Minibinder changes against the regulator MhqR

The binder covered a mostly helical surface of MhqR, an HTH-type transcriptional regulator from Candidatus Cloacimonadota. This surface included a long helix near the N terminus and a pair of arginines farther along the chain.

Target sequence: MKVTPEDFHNLITRLQIVLSEIDYAQKACLQAGKMECQLLNYLYNVQKPVNMNELARELNVSHSRITRIMDNLVNKNLVIRKPSDEDRRCWYAIITDKGKKLAENSRQTVLDHQKKIMSMLSEKEVEDIFNALKIYIDKYEKVLKNTKMEI

Starting binder, 92 residues: SRRLSRRLEQLLFIAQVEQLIDDALKEDAADVFEDIRQLKGQHNYSYFNYYFRQFARIASDSSASNDEKRRQFRRVLRQLYEQAKRELAALE

Modelled complex:
């Protein structure tokens, strides 16, 4: 059986639809916007203060958008701002204990879904699927990088 | 196979529009419009052009408050959602 580019497109589109339902569950856990969830999870994962320029780059959004996202998170007591001693125009974002708890709950929901999926697979199937997806994603990233270089 | 591809792409678009409707309840109007622009870049539906002009007018209205813009975005997004569902039904 020969897999076509259209077959790959359709499979990836199905995955995007399925993943959009997972995004709803994570958003409901935070009771916040998608970008607020992504920023909070990033802070939880790095476990250190993060400057605003890094956050804007990581989420691929404007500095003004990061400022608004941070305002919302600070208002909800999920993150605090600390001015940089080295450059007063720069602020560090620091996740609070409340923020860590919410990020941990959201992360646990995602991990529980992965555990359920993996429990329906053999160890070999898990390894084969993981390696195949890794290879595909690596190639996709190279194609996207080359496209950006041509622009 | 092309019929299946078009159906799946339309379903994905519908899910993304639904997400934007929910986002408009919580996010600033400027951020909602930025997300609408990104979605427009991902999909080439001609009927989306009609709604995008309305989104652009809402975004550029300096006299409307953030809350007014968000309400208007939600209204137009719901219209787009219903149009997208009709387009899906036409594919079947």
């Amino acid at each position: 059986m020969k897999v076509t580019p259209e077959d790959f497109h359709n499979l990836i589109t199905r995955l995007q639809i399925v993943l959009s339902e997972i995004d709803y569950a994570q958003k409901a856990c935070l009771q916040a916007g998608k970008m607020e969830c992504q920023l909070l999870n990033y802070l939880y994962n790095v476990q250190k203060p993060v400057n605003m320029n890094e956050l804007a780059r990581e989420l691929n959004v404007s500095h003004s958008r990061i400022t608004r996202i941070m305002d919302n998170l600070v208002n909800k007591n999920l993150v605090i701002r600390k001015p940089s001693d080295e450059d007063r125009r720069c602020w560090y974002a620091i996740i609070t204990d409340k923020g860590k708890k919410l990020a941990e709950n959201s992360r646990q929901t995602v991990l529980d879904h992965q555990k359920k999926i993996m429990s329906m697979l053999s160890e070999k199937e898990v390894e084969d699927i993981f390696n195949a997806l890794k290879i595909y994603i690596d190639k996709y990233e190279k194609v996207l990088k080359n496209t950006k270089m041509e622009i | 196979s092309r019929r299946l591809s078009r159906r799946l792409e339309q379903l994905l678009f519908i899910a993304q529009v639904e997400q934007l409707i929910d986002d408009a309840l919580k996010e600033d109007a400027a951020d909602v419009f930025e997300d609408i622009r990104q979605l427009k870049g991902q999909h080439n539906y001609s009927y989306f052009n009609y709604y995008f002009r309305q989104f652009a007018r809402i975004a550029s209205d300096s006299s409307a408050s953030n809350d007014e813009k968000r309400r208007q975005f939600r209204r137009v997004l719901r219209q787009l959602y219903e149009q997208a569902k009709r387009e899906l039904a036409a594919l079947e």

At the start, binder helix 1 lay along target residues E6 to I17, while acidic side chains in the following loop and helix 2 paired with target R65 and R68. All structures and binding outcomes here were computed, and none was measured in an experiment. Each design was made from, and compared with, the best one so far, called the template.

Design 1. With E34F and D35K together, predicted binding was reduced. In binder helix 2, E34 had only grazed target R65, whereas D35 had formed a salt bridge with it. The variant could not be placed reliably. Lysine facing arginine may have been repulsive, but the two changes were not tested separately.

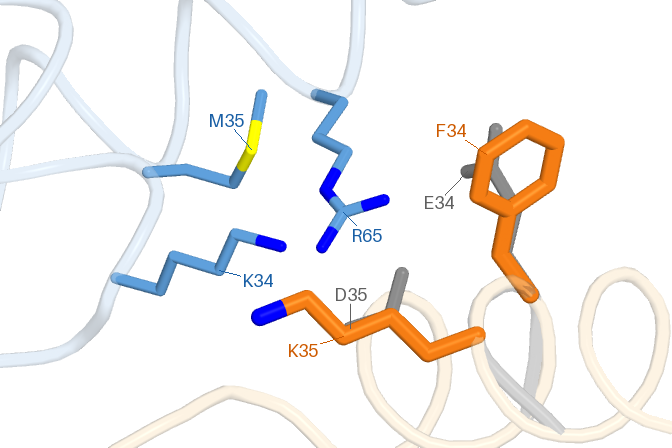
E34F and D35K near target K34, M35 and R65, laid onto the template's pose, with old side chains gray, new ones orange and target residues blue. Here and below, any dashes link polar atoms that lie close in one sampled model; only those that persist from model to model count as bonds in the text.

Design 2. E9N reduced predicted binding. Binder E9, in helix 1, had hydrogen-bonded to target H9 and rested against it. Asparagine is shorter and neutral and may have been unable to keep that bond, though no dependable pose emerged to show this.

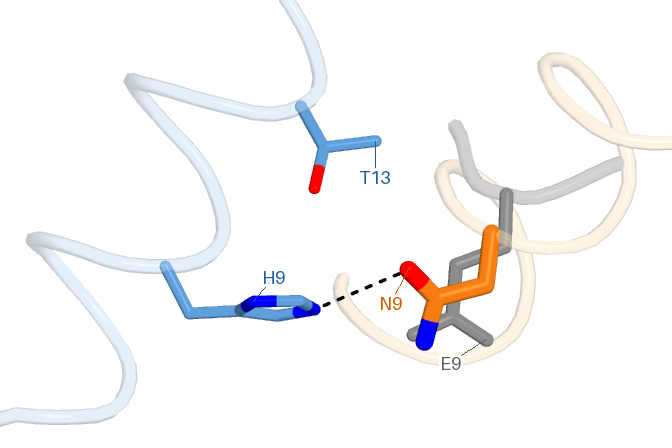
E9N with target H9 and T13.

Design 3. Predicted binding was also reduced by E9R, and the binder's placement became uncertain. Arginine has ample length but donates hydrogen bonds where glutamate accepts them, which suggested that reach alone did not satisfy target H9.

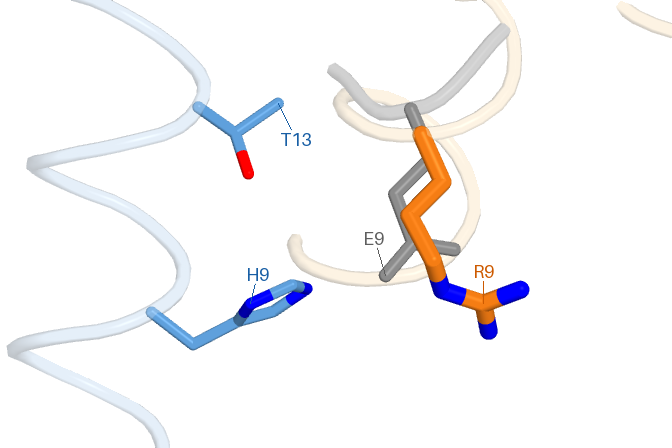
E9R beside target H9 and T13.

Design 4. D28Y combined with D31E reduced predicted binding. Binder D28, in the loop, had formed a salt bridge with target R68, and D31 in helix 2 had bridged both R65 and R68. No convincing complex was modelled. The lost charge at 28, the longer side chain at 31, or both could have been responsible.

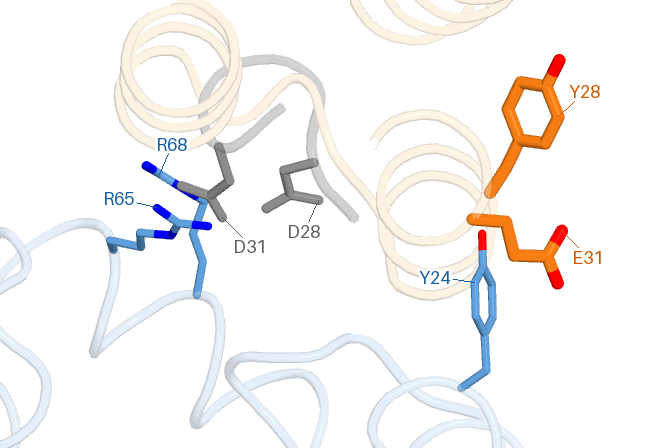
D28Y and D31E, laid onto the template's pose, with target Y24, R65 and R68.

Design 5. For E9Y, predicted binding was reduced. A tyrosine ring could in principle stack on target H9, but no trustworthy pose was found. Like asparagine and arginine, it lacked the carboxylate that probably made glutamate a good partner for the histidine.

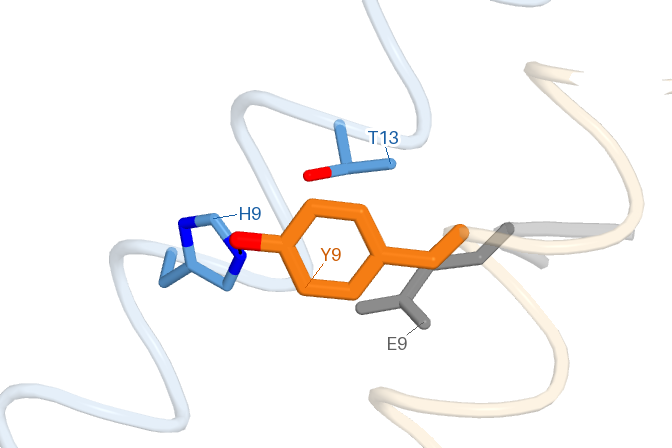
E9Y near target H9 and T13.

Design 6. D31K left predicted binding reduced and the pose unresolved. It put a positive charge where the binder's aspartate had paired with target R65 and R68, probably turning attraction into repulsion.

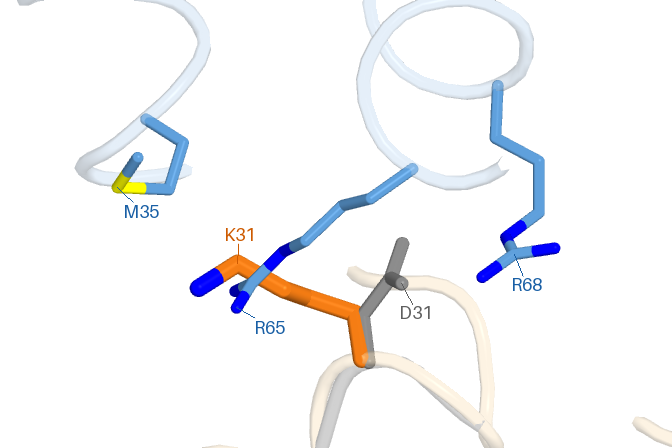
D31K, laid onto the template's pose, with target M35, R65 and R68.

Design 7. Under D35E, predicted binding was reduced, and the model settled on no clear arrangement. Glutamate kept the charge that had paired with target R65 but added a methylene. That salt bridge apparently depended on geometry as well as charge.

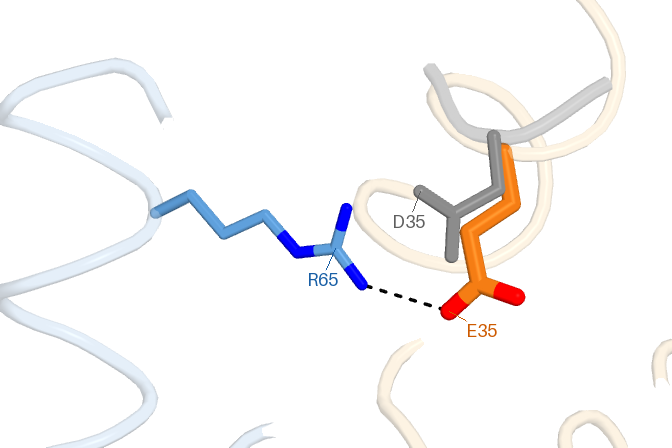
D35E with target R65.

Design 8. S5T and Q19N, both in binder helix 1, improved predicted binding. T5 kept serine's hydrogen bonds to target E6 and N10, while its packing shifted from E6 to N10. N19 brushed target S20, where glutamine had made no lasting contact. Elsewhere, binder L11 came to rest on target I17, binder S1 and R2 lost their hydrogen bonds to target E6, and binder E9 stopped packing on target H9. The helix may have settled slightly differently, but neither change could be credited alone. Both were carried into the new template.

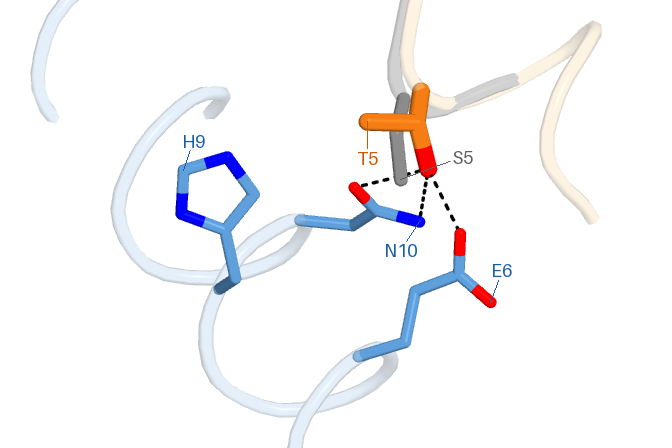
S5T with target E6, H9 and N10.

Design 9. On this template, E9N greatly reduced predicted binding. Binder E9 had still been hydrogen-bonded to target H9, and the asparagine variant again lacked a reliable pose. Since the packing on H9 was already gone, the hydrogen bond was probably what mattered.

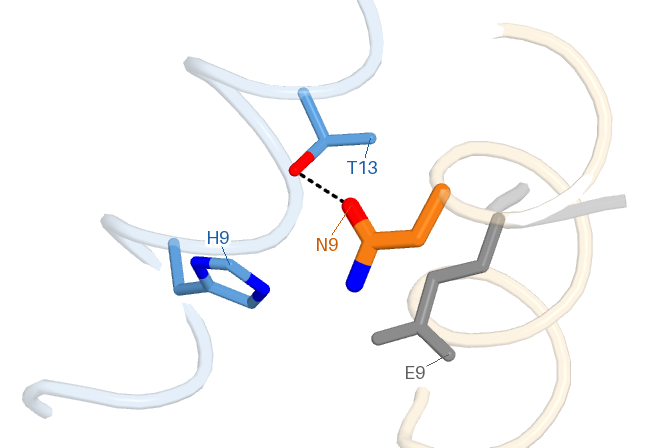
E9N alongside target H9 and T13.

Design 10. Predicted binding was sharply reduced with K26M. Binder K26, at the end of helix 1, had lain against target loop residues A32 and G33. Methionine offered a similar flexible chain without the polar tip, yet the binder could no longer be placed with confidence. This spot may have needed a polar group.

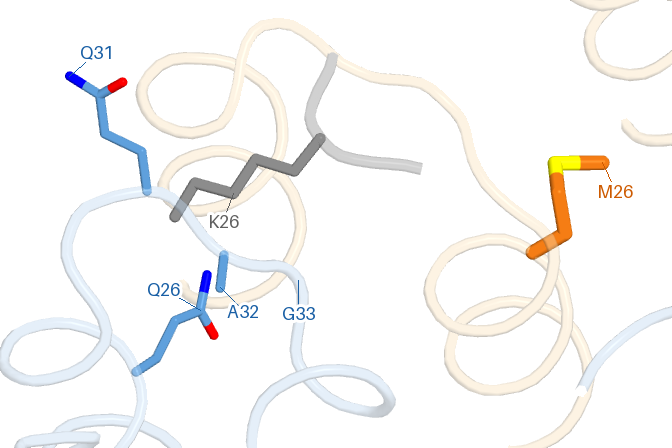
K26M, laid onto the template's pose, with target Q26, Q31, A32 and G33.

Design 11. L11R together with E27Y reduced predicted binding. In binder helix 1, R11 packed on target I17 as leucine had. In the binder loop, E27 had formed a salt bridge with target R65 while sitting near the like charge of target E36. Y27 instead lay against target G33 and M35 and hydrogen-bonded to E36 and the backbone of K34 and M35. Losing the salt bridge or bringing a charge next to I17 may have outweighed these gains.

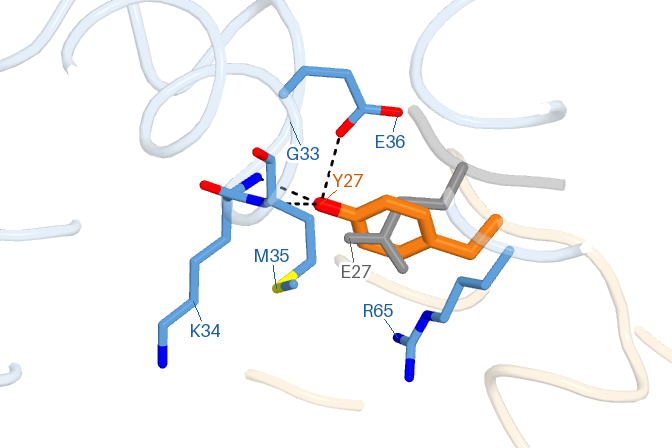
E27Y with target G33, K34, M35, E36 and R65.

Design 12. L8F caused a large reduction in predicted binding. Binder L8, in helix 1, had fitted against target N10 and T13, and the variant yielded no credible pose. The larger, rigid ring may have crowded the space between the helices.

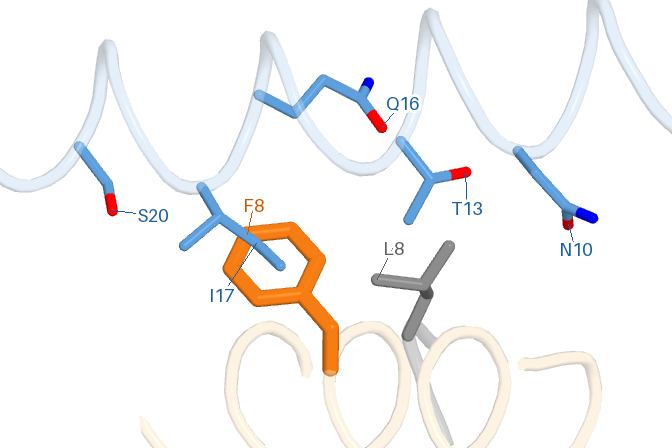
L8F with target N10, T13, Q16, I17 and S20.

Design 13. With K26H, predicted binding was improved. Histidine kept lysine's packing on target A32 and G33, extended it to Q31, and hydrogen-bonded to the Q31 backbone. Its own backbone bonded to target N72, and the backbone of binder N19 gained a bond to target K27. A compact polar ring seemed to suit this loop, offering a side-chain hydrogen bond that methionine could not. H26 joined the template.

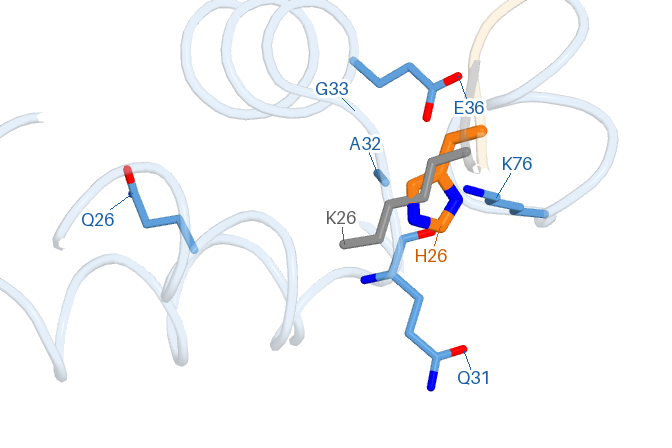
K26H with target Q26, Q31, A32, G33, E36 and K76.

Design 14. D22M improved predicted binding. In binder helix 1, D22 had touched target Y24 and formed a salt bridge with K27. Methionine gave up the bridge and packed across Y24, K27 and A28. Binder E18 and N19 also came against target Y24, and binder E27 against target G33. Binder N19 lost its backbone bond to target K27, and H26 its contact with G33. Covering this largely nonpolar patch was probably worth more than the ion pair, and M22 was kept.

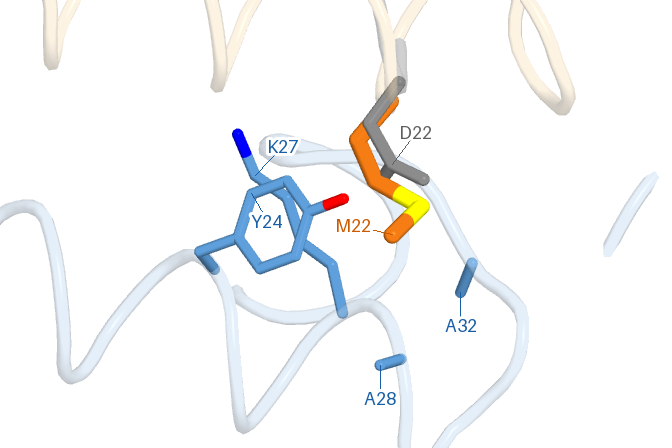
D22M with target Y24, K27, A28 and A32.

Design 15. After K85Q, predicted binding was essentially unchanged. Neither side chain at this position in binder helix 4 made a persistent contact with the target, and the template stayed as it was.

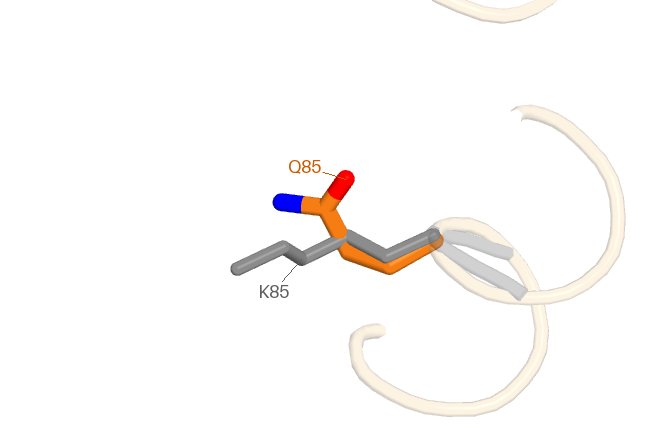
K85Q, with no target residue close enough to be drawn.

Design 16. E18R with S60A greatly reduced predicted binding. In binder helix 1, R18 kept glutamate's packing on target Y24 and added a salt bridge to target E21. Position 60, in binder helix 3, stayed out of steady contact. However, binder N19 lost a hydrogen bond to target K27, M22 lost its packing on target A28, and binder D23 lost its bond to the target K34 backbone. Arginine may have shifted the helix, although an indirect effect of S60A could not be excluded.

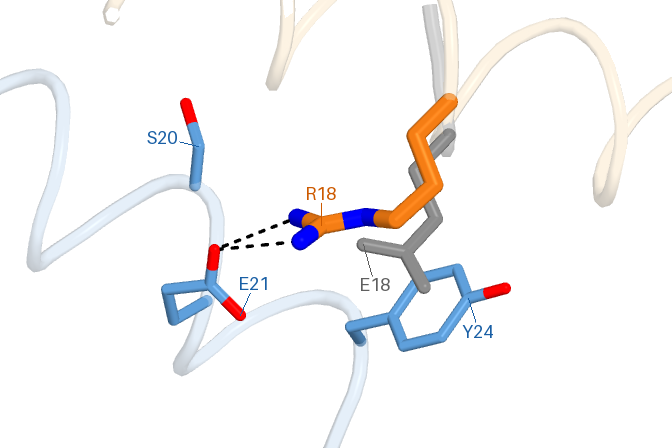
E18R with target S20, E21 and Y24.

Design 14 was the best overall, carrying S5T, Q19N, D22M and K26H. Its interface was modelled with confidence, and its predicted binding was greatly improved over the start.

Final binder: SRRLTRRLEQLLFIAQVENLIMDALHEDAADVFEDIRQLKGQHNYSYFNYYFRQFARIASDSSASNDEKRRQFRRVLRQLYEQAKRELAALE

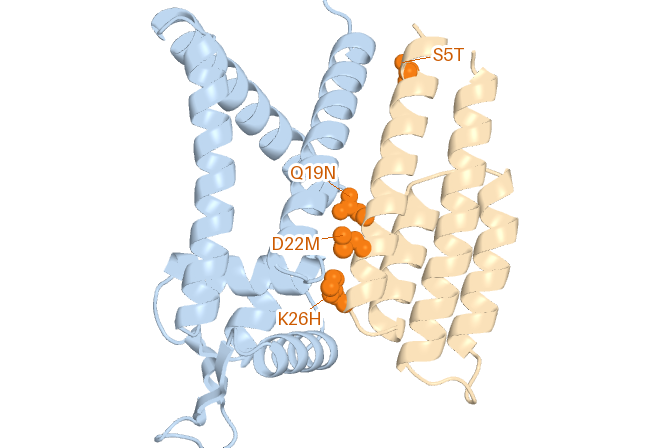
The whole final complex, with the target pale blue, the binder pale orange and side chains that differ from the start as orange spheres.

Along the target's N-terminal helix, the predictions favored leucine at binder position 8 and glutamate at 9, facing target H9. Binder L12, never varied, packed on target T13, Q16 and I17. Threonine at 5 and asparagine at 19 supplied hydrogen bonds and were favored as a pair. Farther along, the models preferred a flexible nonpolar side chain at binder 22, over target Y24, K27 and A28, and a polar ring at 26, against the target Q31 loop. Binder E27, D28, D31 and D35 formed an acidic cluster on target R65 and R68, and every design that altered it fared worse.

The predictions argued against added bulk at binder position 8, loss of the carboxylate at 9, methionine at 26, a positive charge at 31 and a longer acid at 35. They also cautioned against valuing a new contact on its own, since designs that gained one could lose more elsewhere.